Target, the ribonuclease P protein component from Bacteriovoracales, or possibly one domain of it: MELNNSLKFNFPKNNRLLSAKDFSYLKEEALFVRSGLFLFFHKTSQKSDGKTRIGISISSKNCNAVKRNLLKRKIREFFRHSEFRDLNRDIVIVLNKRRFKSVEDSLLKIEADLNAGFKNISKS

Starting binder, a 125-residue nanobody numbered sequentially rather than by an antibody scheme: EVQLVESGGGLVQPGGSLRLSCAASGVTSRIYQMGWFRQAPGKGREFVATHSSSKSGSRTNYADSVKGRFTISRDNAGNSVYLQMNSLRAEDTAVYYCLFVVLDGDDLSDAEEYWGQGTQVTVSS

A model of the two together, with the target as the first chain:
């Protein structure tokens, strides 16, 4: 049963926005959700395969590469273990520059703010 | 600096109408979305309506509670957004805030939100 748990919580390509075309799809007419530290841009999945695909974009103006990678890892870890993997949505997640102070301050809020944002998207 | 000024709020009876306006100044980058949110006493801000434009056209979206009663629109210059509110109900009583989401560049990671100071709408007999 270890194999089932590994496959259930992995982060395969069909849950990821990968190409420039994937991100360009979200740059026009996406629905917008704000939840604390995060802004979510989302549309019905372009692949229409029942999966949620996420992309994470964090500006270098907010923190250095090490801290950006830490934030991205925390967001991916939340998503992998969440109930939101099958929303049939393409989602880009970015930092809310108006609310972000530091990575250290953000670590305490990440899970709650992500959960609220994804729940909002699941209800739309 | 981007500044948003709401106007058009007030006291109105149930079934009445109001038109809210939001004028932006200082916008030098692409406006990705414009919208309206509201906050009743003791509650969080809730989504009301959004308007977005692209080269393929414009798109509006509404909260279920206001569909068919509220209409979002913008002026031709694109720096003002409006909310026509018809068939008002007591539960529409709230402070209404306009929101602009501005992209400083071509990357969504550069998105910034700007809020107005709010305008009060009170629906009471």
């Amino acid at each position: 049963m270890e194999l089932n748990n590994s496959l259930k919580f992995n982060f395969p390509k069909n849950n990821r926005l990968l190409s420039a075309k994937d991100f360009s799809y979200l740059k026009e007419e996406a629905l917008f959700v704000r939840s604390g530290l995060f802004l979510f841009f989302h549309k019905t999945s372009q692949k229409s395969d029942g999966k949620t695909r996420i992309g994470i974009s964090i500006s270098s103006k907010n923190c250095n590469a090490v801290k950006r990678n830490l934030l991205k890892r925390k967001i991916r870890e939340f998503f992998r273990h969440s109930e939101f993997r099958d929303l049939n949505r393409d989602i880009v997640i970015v930092l809310n520059k108006r609310r972000f102070k530091s990575v250290e301050d953000s670590l305490l809020k990440i899970e709650a703010d992500l959960n609220a944002g994804f729940k909002n998207i699941s209800k739309s | 600096e981007v500044q948003l000024v709401e106007s058009g709020g007030g006291l109105v009876q149930p079934g009445g109408s109001l038109r809210l306006s939001c004028a932006a100044s200082g916008v030098t980058s692409r406006i990705y979305q414009m919208g309206w949110f509201r906050q009743a006493p003791g509650k969080g801000r809730e989504f009301v309506a959004t308007h977005s434009s692209s080269k393929s056209g414009s798109r509006t979206n509404y909260a279920d509670s206001v569909k068919g009663r509220f209409t979002i629109s913008r002026d031709n210059a694109g720096n003002s957004v409006y909310l026509q509110m018809n068939s008002l109900r007591a539960e529409d009583t709230a402070v209404y805030y306009c929101l602009f989401v501005v992209l400083d560049g071509d990357d969504l990671s550069d998105a910034e939100e700007y809020w107005g100071q709010g305008t009060q709408v009170t629906v009471s007999s």

The site spans several target strands and the helices and loops beside them. The binder's CDR1 lies near target A30 and F41, and CDR2 meets the acidic pair E28 and E29. CDR3 covers the target's hydrophobic F32, F41 and V92 and reaches its basic R34, K97 and R98.

All structures here are computed, so every effect on binding is a prediction, not a measurement. Each round makes one substitution in the template, the best design so far, and only an improvement is carried forward.

Round 1. Rank S54M against the template: which is predicted to bind more strongly?

Result: Neither; they look equivalent. In CDR2, S54 rests against target E28 and E29 and hydrogen bonds to E29. Methionine keeps only the packing on E29, while binder Q33 gains contact with target F32. The hydrogen bond seems either dispensable or compensated.

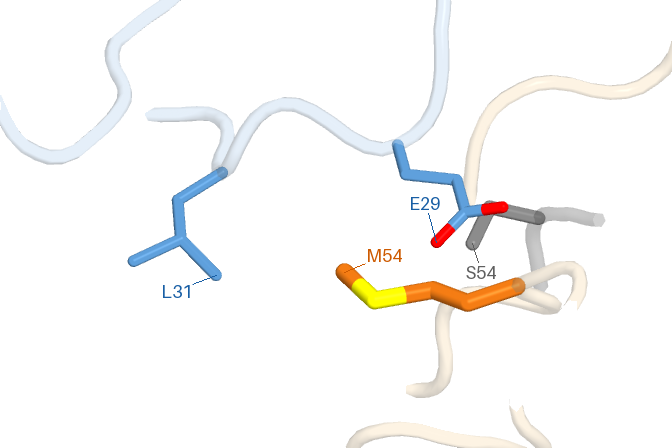
S54M near target E29 and L31, with the old binder overlaid on the new pose, the old side chain gray, the new one orange and target residues blue. Only one of the repeated predictions is pictured each time, with dashes for its possible hydrogen bonds; the text goes by what most predictions agree on, which may be fewer bonds.

Round 2. True or false: with R59K, the binder is no longer expected to bind as well as the template.

Result: False; it is predicted to bind about as well. R59 in CDR2 forms a salt bridge with target E29, whereas the shorter lysine, though still positive, only grazes it. That bridge apparently contributes little.

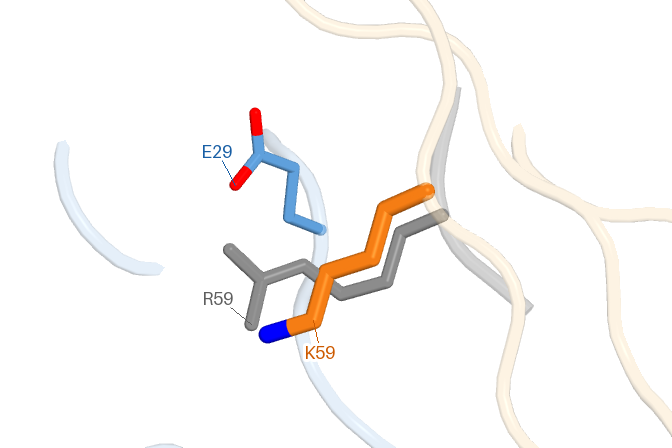
R59K beside target E29.

Round 3. Imagine a binder that differs from the template only by E113L. How would its predicted affinity compare?

Result: Much lower. E113 in CDR3 makes a salt bridge with target R34, a hydrogen bond to N96 and a backbone hydrogen bond to R98. The leucine variant cannot be placed reliably on the target. A likely reason is that this basic, polar patch suits a carboxylate, whose interactions a hydrocarbon side chain cannot reproduce.

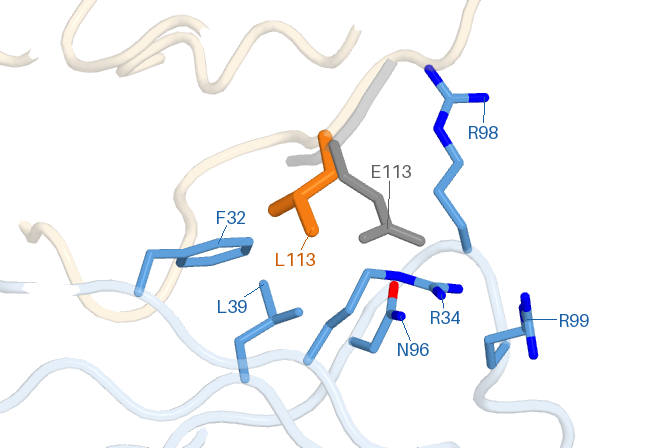
E113L overlaid on the earlier pose, among target R34, N96, R98 and R99.

Round 4. Say S109T goes into the binder. Gain, loss, or no real change in predicted binding?

Result: Loss. S109 in CDR3 sits against target S57, I58 and S59, and with threonine the binding pose becomes uncertain. Threonine keeps the hydroxyl but adds a methyl branch, which may crowd this spot or alter the loop's shape.

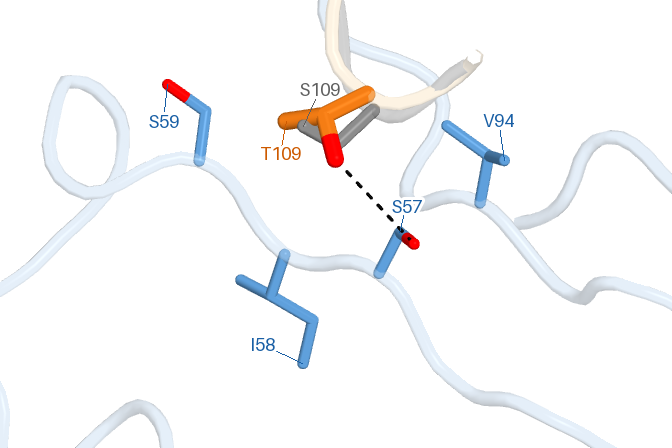
S109T with target S57, I58, S59 and V94.

Round 5. Does the S56Y variant retain less predicted affinity than the template?

Result: No, it retains about the same. S56 in CDR2 hydrogen bonds to target E29, while tyrosine finds no lasting contact. Again a single link to E29 appears expendable, and the large ring seems to be accommodated without adding anything.

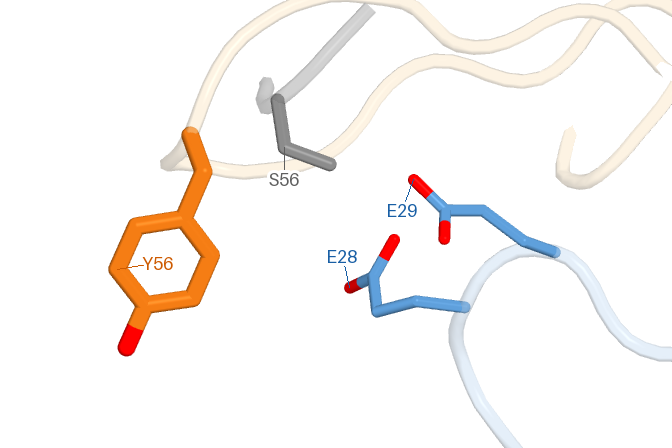
S56Y near target E28 and E29.

Round 6. Which is predicted to bind more strongly, G57I or the template?

Result: The variant appears stronger and becomes the template. Neither residue at this CDR2 position touches the target consistently, but the pose shifts. Binder Y32 and Q33 gain packing on target F32, and binder K55 on target E29. Binder Y32 loses its contacts with target L26 and K27, and binder R59 its salt bridge. Replacing flexible glycine may reshape the loop, though no direct contact at this position explains the gain.

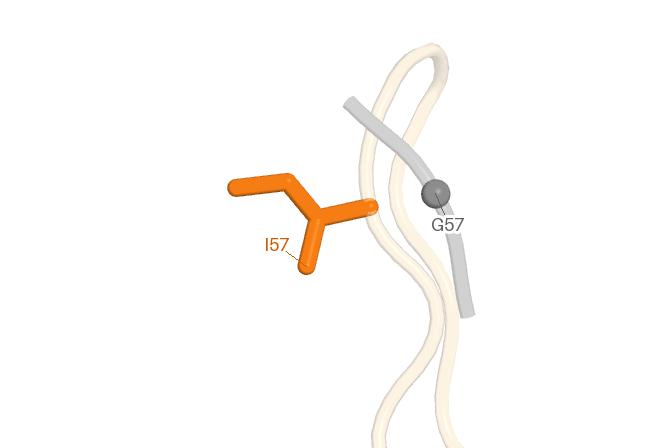
G57I with the old binder overlaid on the new pose and no target residue near enough to draw.

Round 7. True or false: K55W leaves predicted binding weaker than the template's.

Result: True, and by a wide margin. K55 in CDR2 lies against target E29, and the tryptophan variant has no dependable pose. A flexible, positive side chain plausibly suits this acidic edge better than a bulky, neutral ring system.

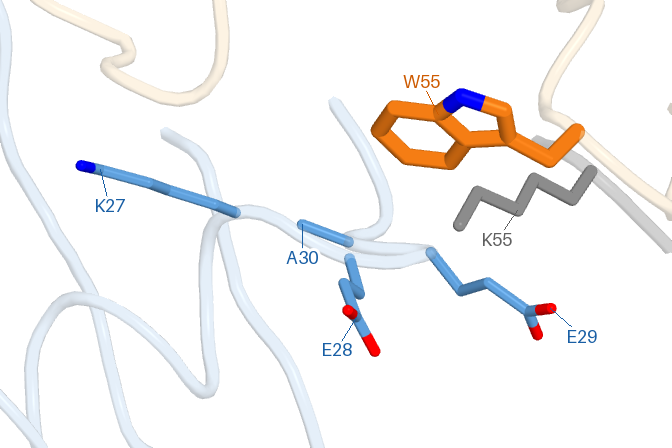
K55W overlaid on the earlier pose, beside target K27, E28, E29 and A30.

Round 8. Suppose V101T is the only change to the template. How would the computed affinity compare?

Result: Far lower. V101 in CDR3 presses against target F32, and with threonine the complex is no longer modelled with confidence. The two side chains are nearly the same shape, so the likely problem is polarity: a hydroxyl replaces a methyl group next to an aromatic ring.

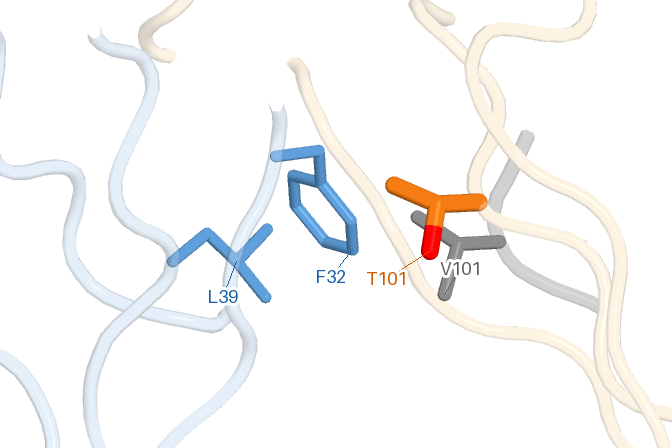
V101T with target F32 and L39.

Round 9. Say the binder takes R59P. Is the prediction a gain, a loss, or no real change?

Result: A loss. In this template, R59 of CDR2 only brushes target L31, and proline makes no stable contact. The binder moves, giving up the packing on target F32 and E29 gained in round 6 while recovering contacts with L26, I58 and S59. Since lysine is tolerated in round 2, proline's constraint on the backbone is a likelier cause than the missing arginine.

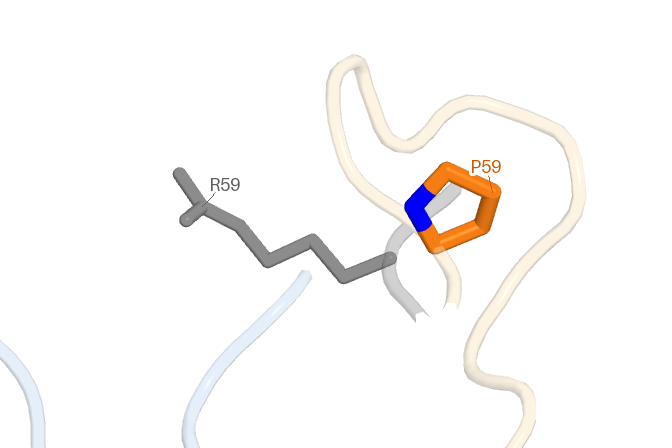
R59P with the old binder overlaid on the new pose and no target residue within drawing range.

Round 10. Does Y32I leave the binder with less predicted affinity than the template?

Result: No, it holds more, and Y32I joins G57I in the template. In CDR1, tyrosine contacts target F32 and F41, while isoleucine touches only F41. As the pose shifts, binder R30 forms a salt bridge with target E28, though it also nears the like-charged K27, and binder Q33 hydrogen bonds to the backbone of target A30. Some packing on target L26, E29 and R34 is lost. The smaller hydrophobic residue may let CDR1 settle more favorably.

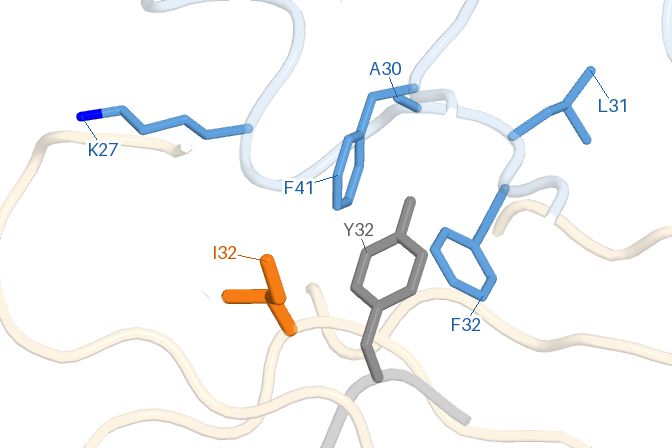
Y32I among target K27, A30, L31, F32 and F41.

Round 11. Rank Q33P against the template: which has the stronger modelled binding?

Result: The template. Q33 in CDR1 touches target F32 and hydrogen bonds to the backbone of A30. Proline contacts both F32 and F41 but loses that bond, and binder R59 and E112 lose their packing on target E29 and K97, respectively. The added nonpolar contact apparently cannot offset these losses or a stiffer loop.

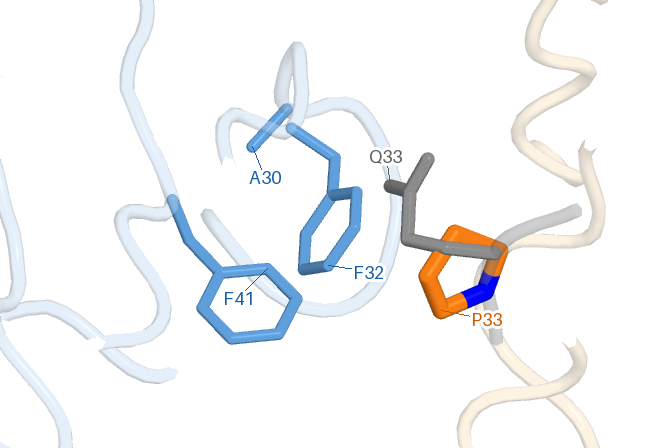
Q33P with target A30, F32 and F41.

Round 12. True or false: with I57E, the binder is predicted to bind less well than the template.

Result: False; predicted binding is about equal. I57 in CDR2 by now leans on target E29, and glutamate puts a like charge there. New contacts from binder I32 and S54 to target E28 may offset the repulsion. That such different residues both serve suggests the earlier gain comes mainly from replacing glycine. The template keeps isoleucine.

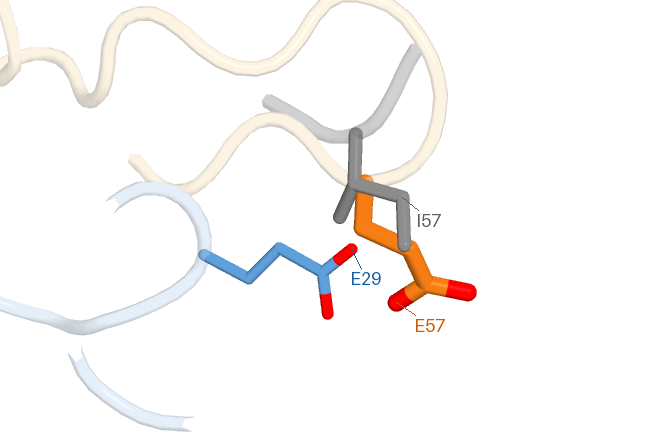
I57E beside target E29.

Round 13. Picture the template with L108H as its only difference. How would its expected affinity compare?

Result: Much lower. L108 in CDR3 nestles against target K27, F41 and V92, and the histidine variant yields no trustworthy pose. A flat, polar ring is probably a poor match for this largely hydrophobic surface.

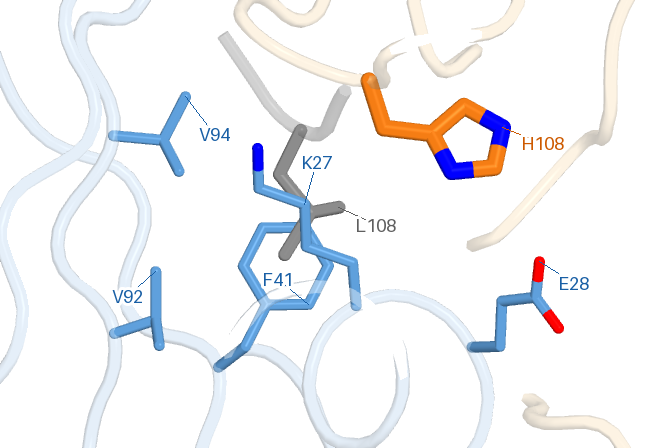
L108H among target K27, F41, V92 and V94.

Round 14. Say L108A is introduced instead. Gain, loss, or no real change in computed binding?

Result: A large loss. Alanine still touches target F41 but trades K27 and V92 for F23 and V94 as the binder shifts and contacts rearrange elsewhere. Taken with histidine, this suggests that the position needs both nonpolar character and enough bulk to fill the space.

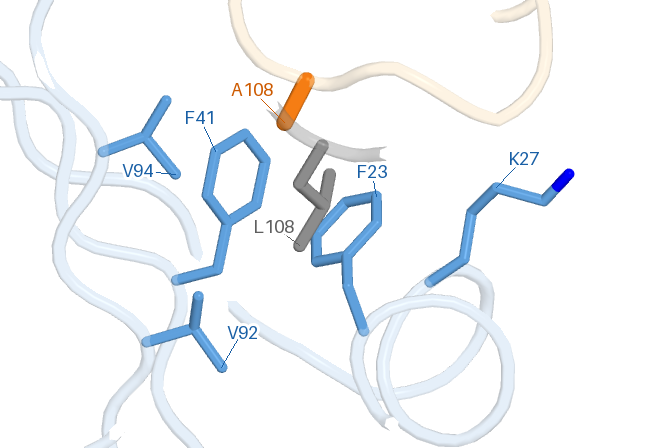
L108A with target F23, K27, F41, V92 and V94.

Round 15. Does the R30Y variant retain less modelled affinity than the template?

Result: Yes, far less. R30 in CDR1 forms a salt bridge with target E28 while sitting close to the positive K27. Tyrosine would remove both the attraction and the repulsion, and its pose is uncertain. Arginine's charge or reach seems to be worth more than the repulsion costs.

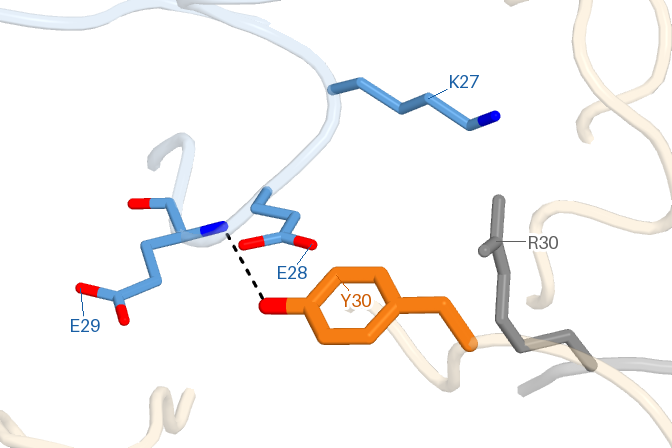
R30Y near target K27, E28 and E29.

Round 16. Set S52Q against the template: which is predicted to bind more strongly?

Result: The variant appears stronger, so S52Q is kept. S52 in CDR2 scarcely reaches target A30, whereas the longer glutamine hydrogen bonds to the backbone of A30 and F32 and rests against L31. Its amide can both donate and accept hydrogen bonds, which probably suits this exposed strand. Nearby, binder R30 exchanges its repulsion with target K27 for a bond to that residue's backbone, and binder I32 reaches target F32, although binder Q33 loses its bond to A30.

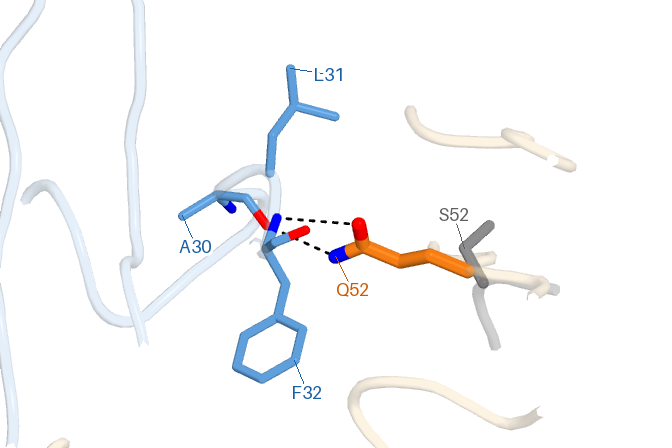
S52Q with target A30, L31 and F32, the old binder overlaid on the new pose.

The best design overall carries Y32I/S52Q/G57I. It is predicted to bind far better than the start, and its interface is modelled with confidence.

Final sequence: EVQLVESGGGLVQPGGSLRLSCAASGVTSRIIQMGWFRQAPGKGREFVATHQSSKSISRTNYADSVKGRFTISRDNAGNSVYLQMNSLRAEDTAVYYCLFVVLDGDDLSDAEEYWGQGTQVTVSS

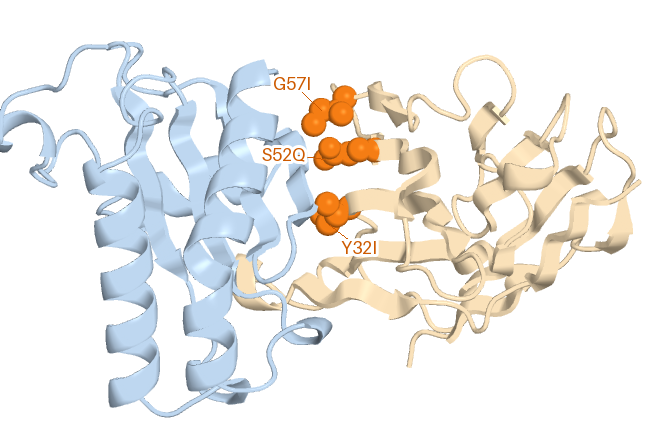
The whole final complex, with the target pale blue, the binder pale orange and the Y32I/S52Q/G57I side chains as orange spheres.

Against this target, the predictions favor a hydrophobic center flanked by matched polar contacts. In CDR3, that means nonpolar V101 on target F32, a full-sized aliphatic L108 on target F41 and V92, a small S109, and acidic E113 facing target R34 and R99. In CDR1, they favor R30 near target K27 and E28, isoleucine over tyrosine at position 32, and glutamine over proline at 33. In CDR2, they favor Q52 reaching the target's strand backbone, K55 beside target E29, and isoleucine or glutamate rather than glycine at 57. Individual side-chain links to target E29 from binder positions 54, 56 and 59 look replaceable, at least in the starting design.

The changes to avoid, by these predictions, are polar residues at binder positions 101 and 108, shrinking 108, branching at 109, proline at 33 or 59, and replacing the charges at 30, 55 or 113 with bulky neutral side chains.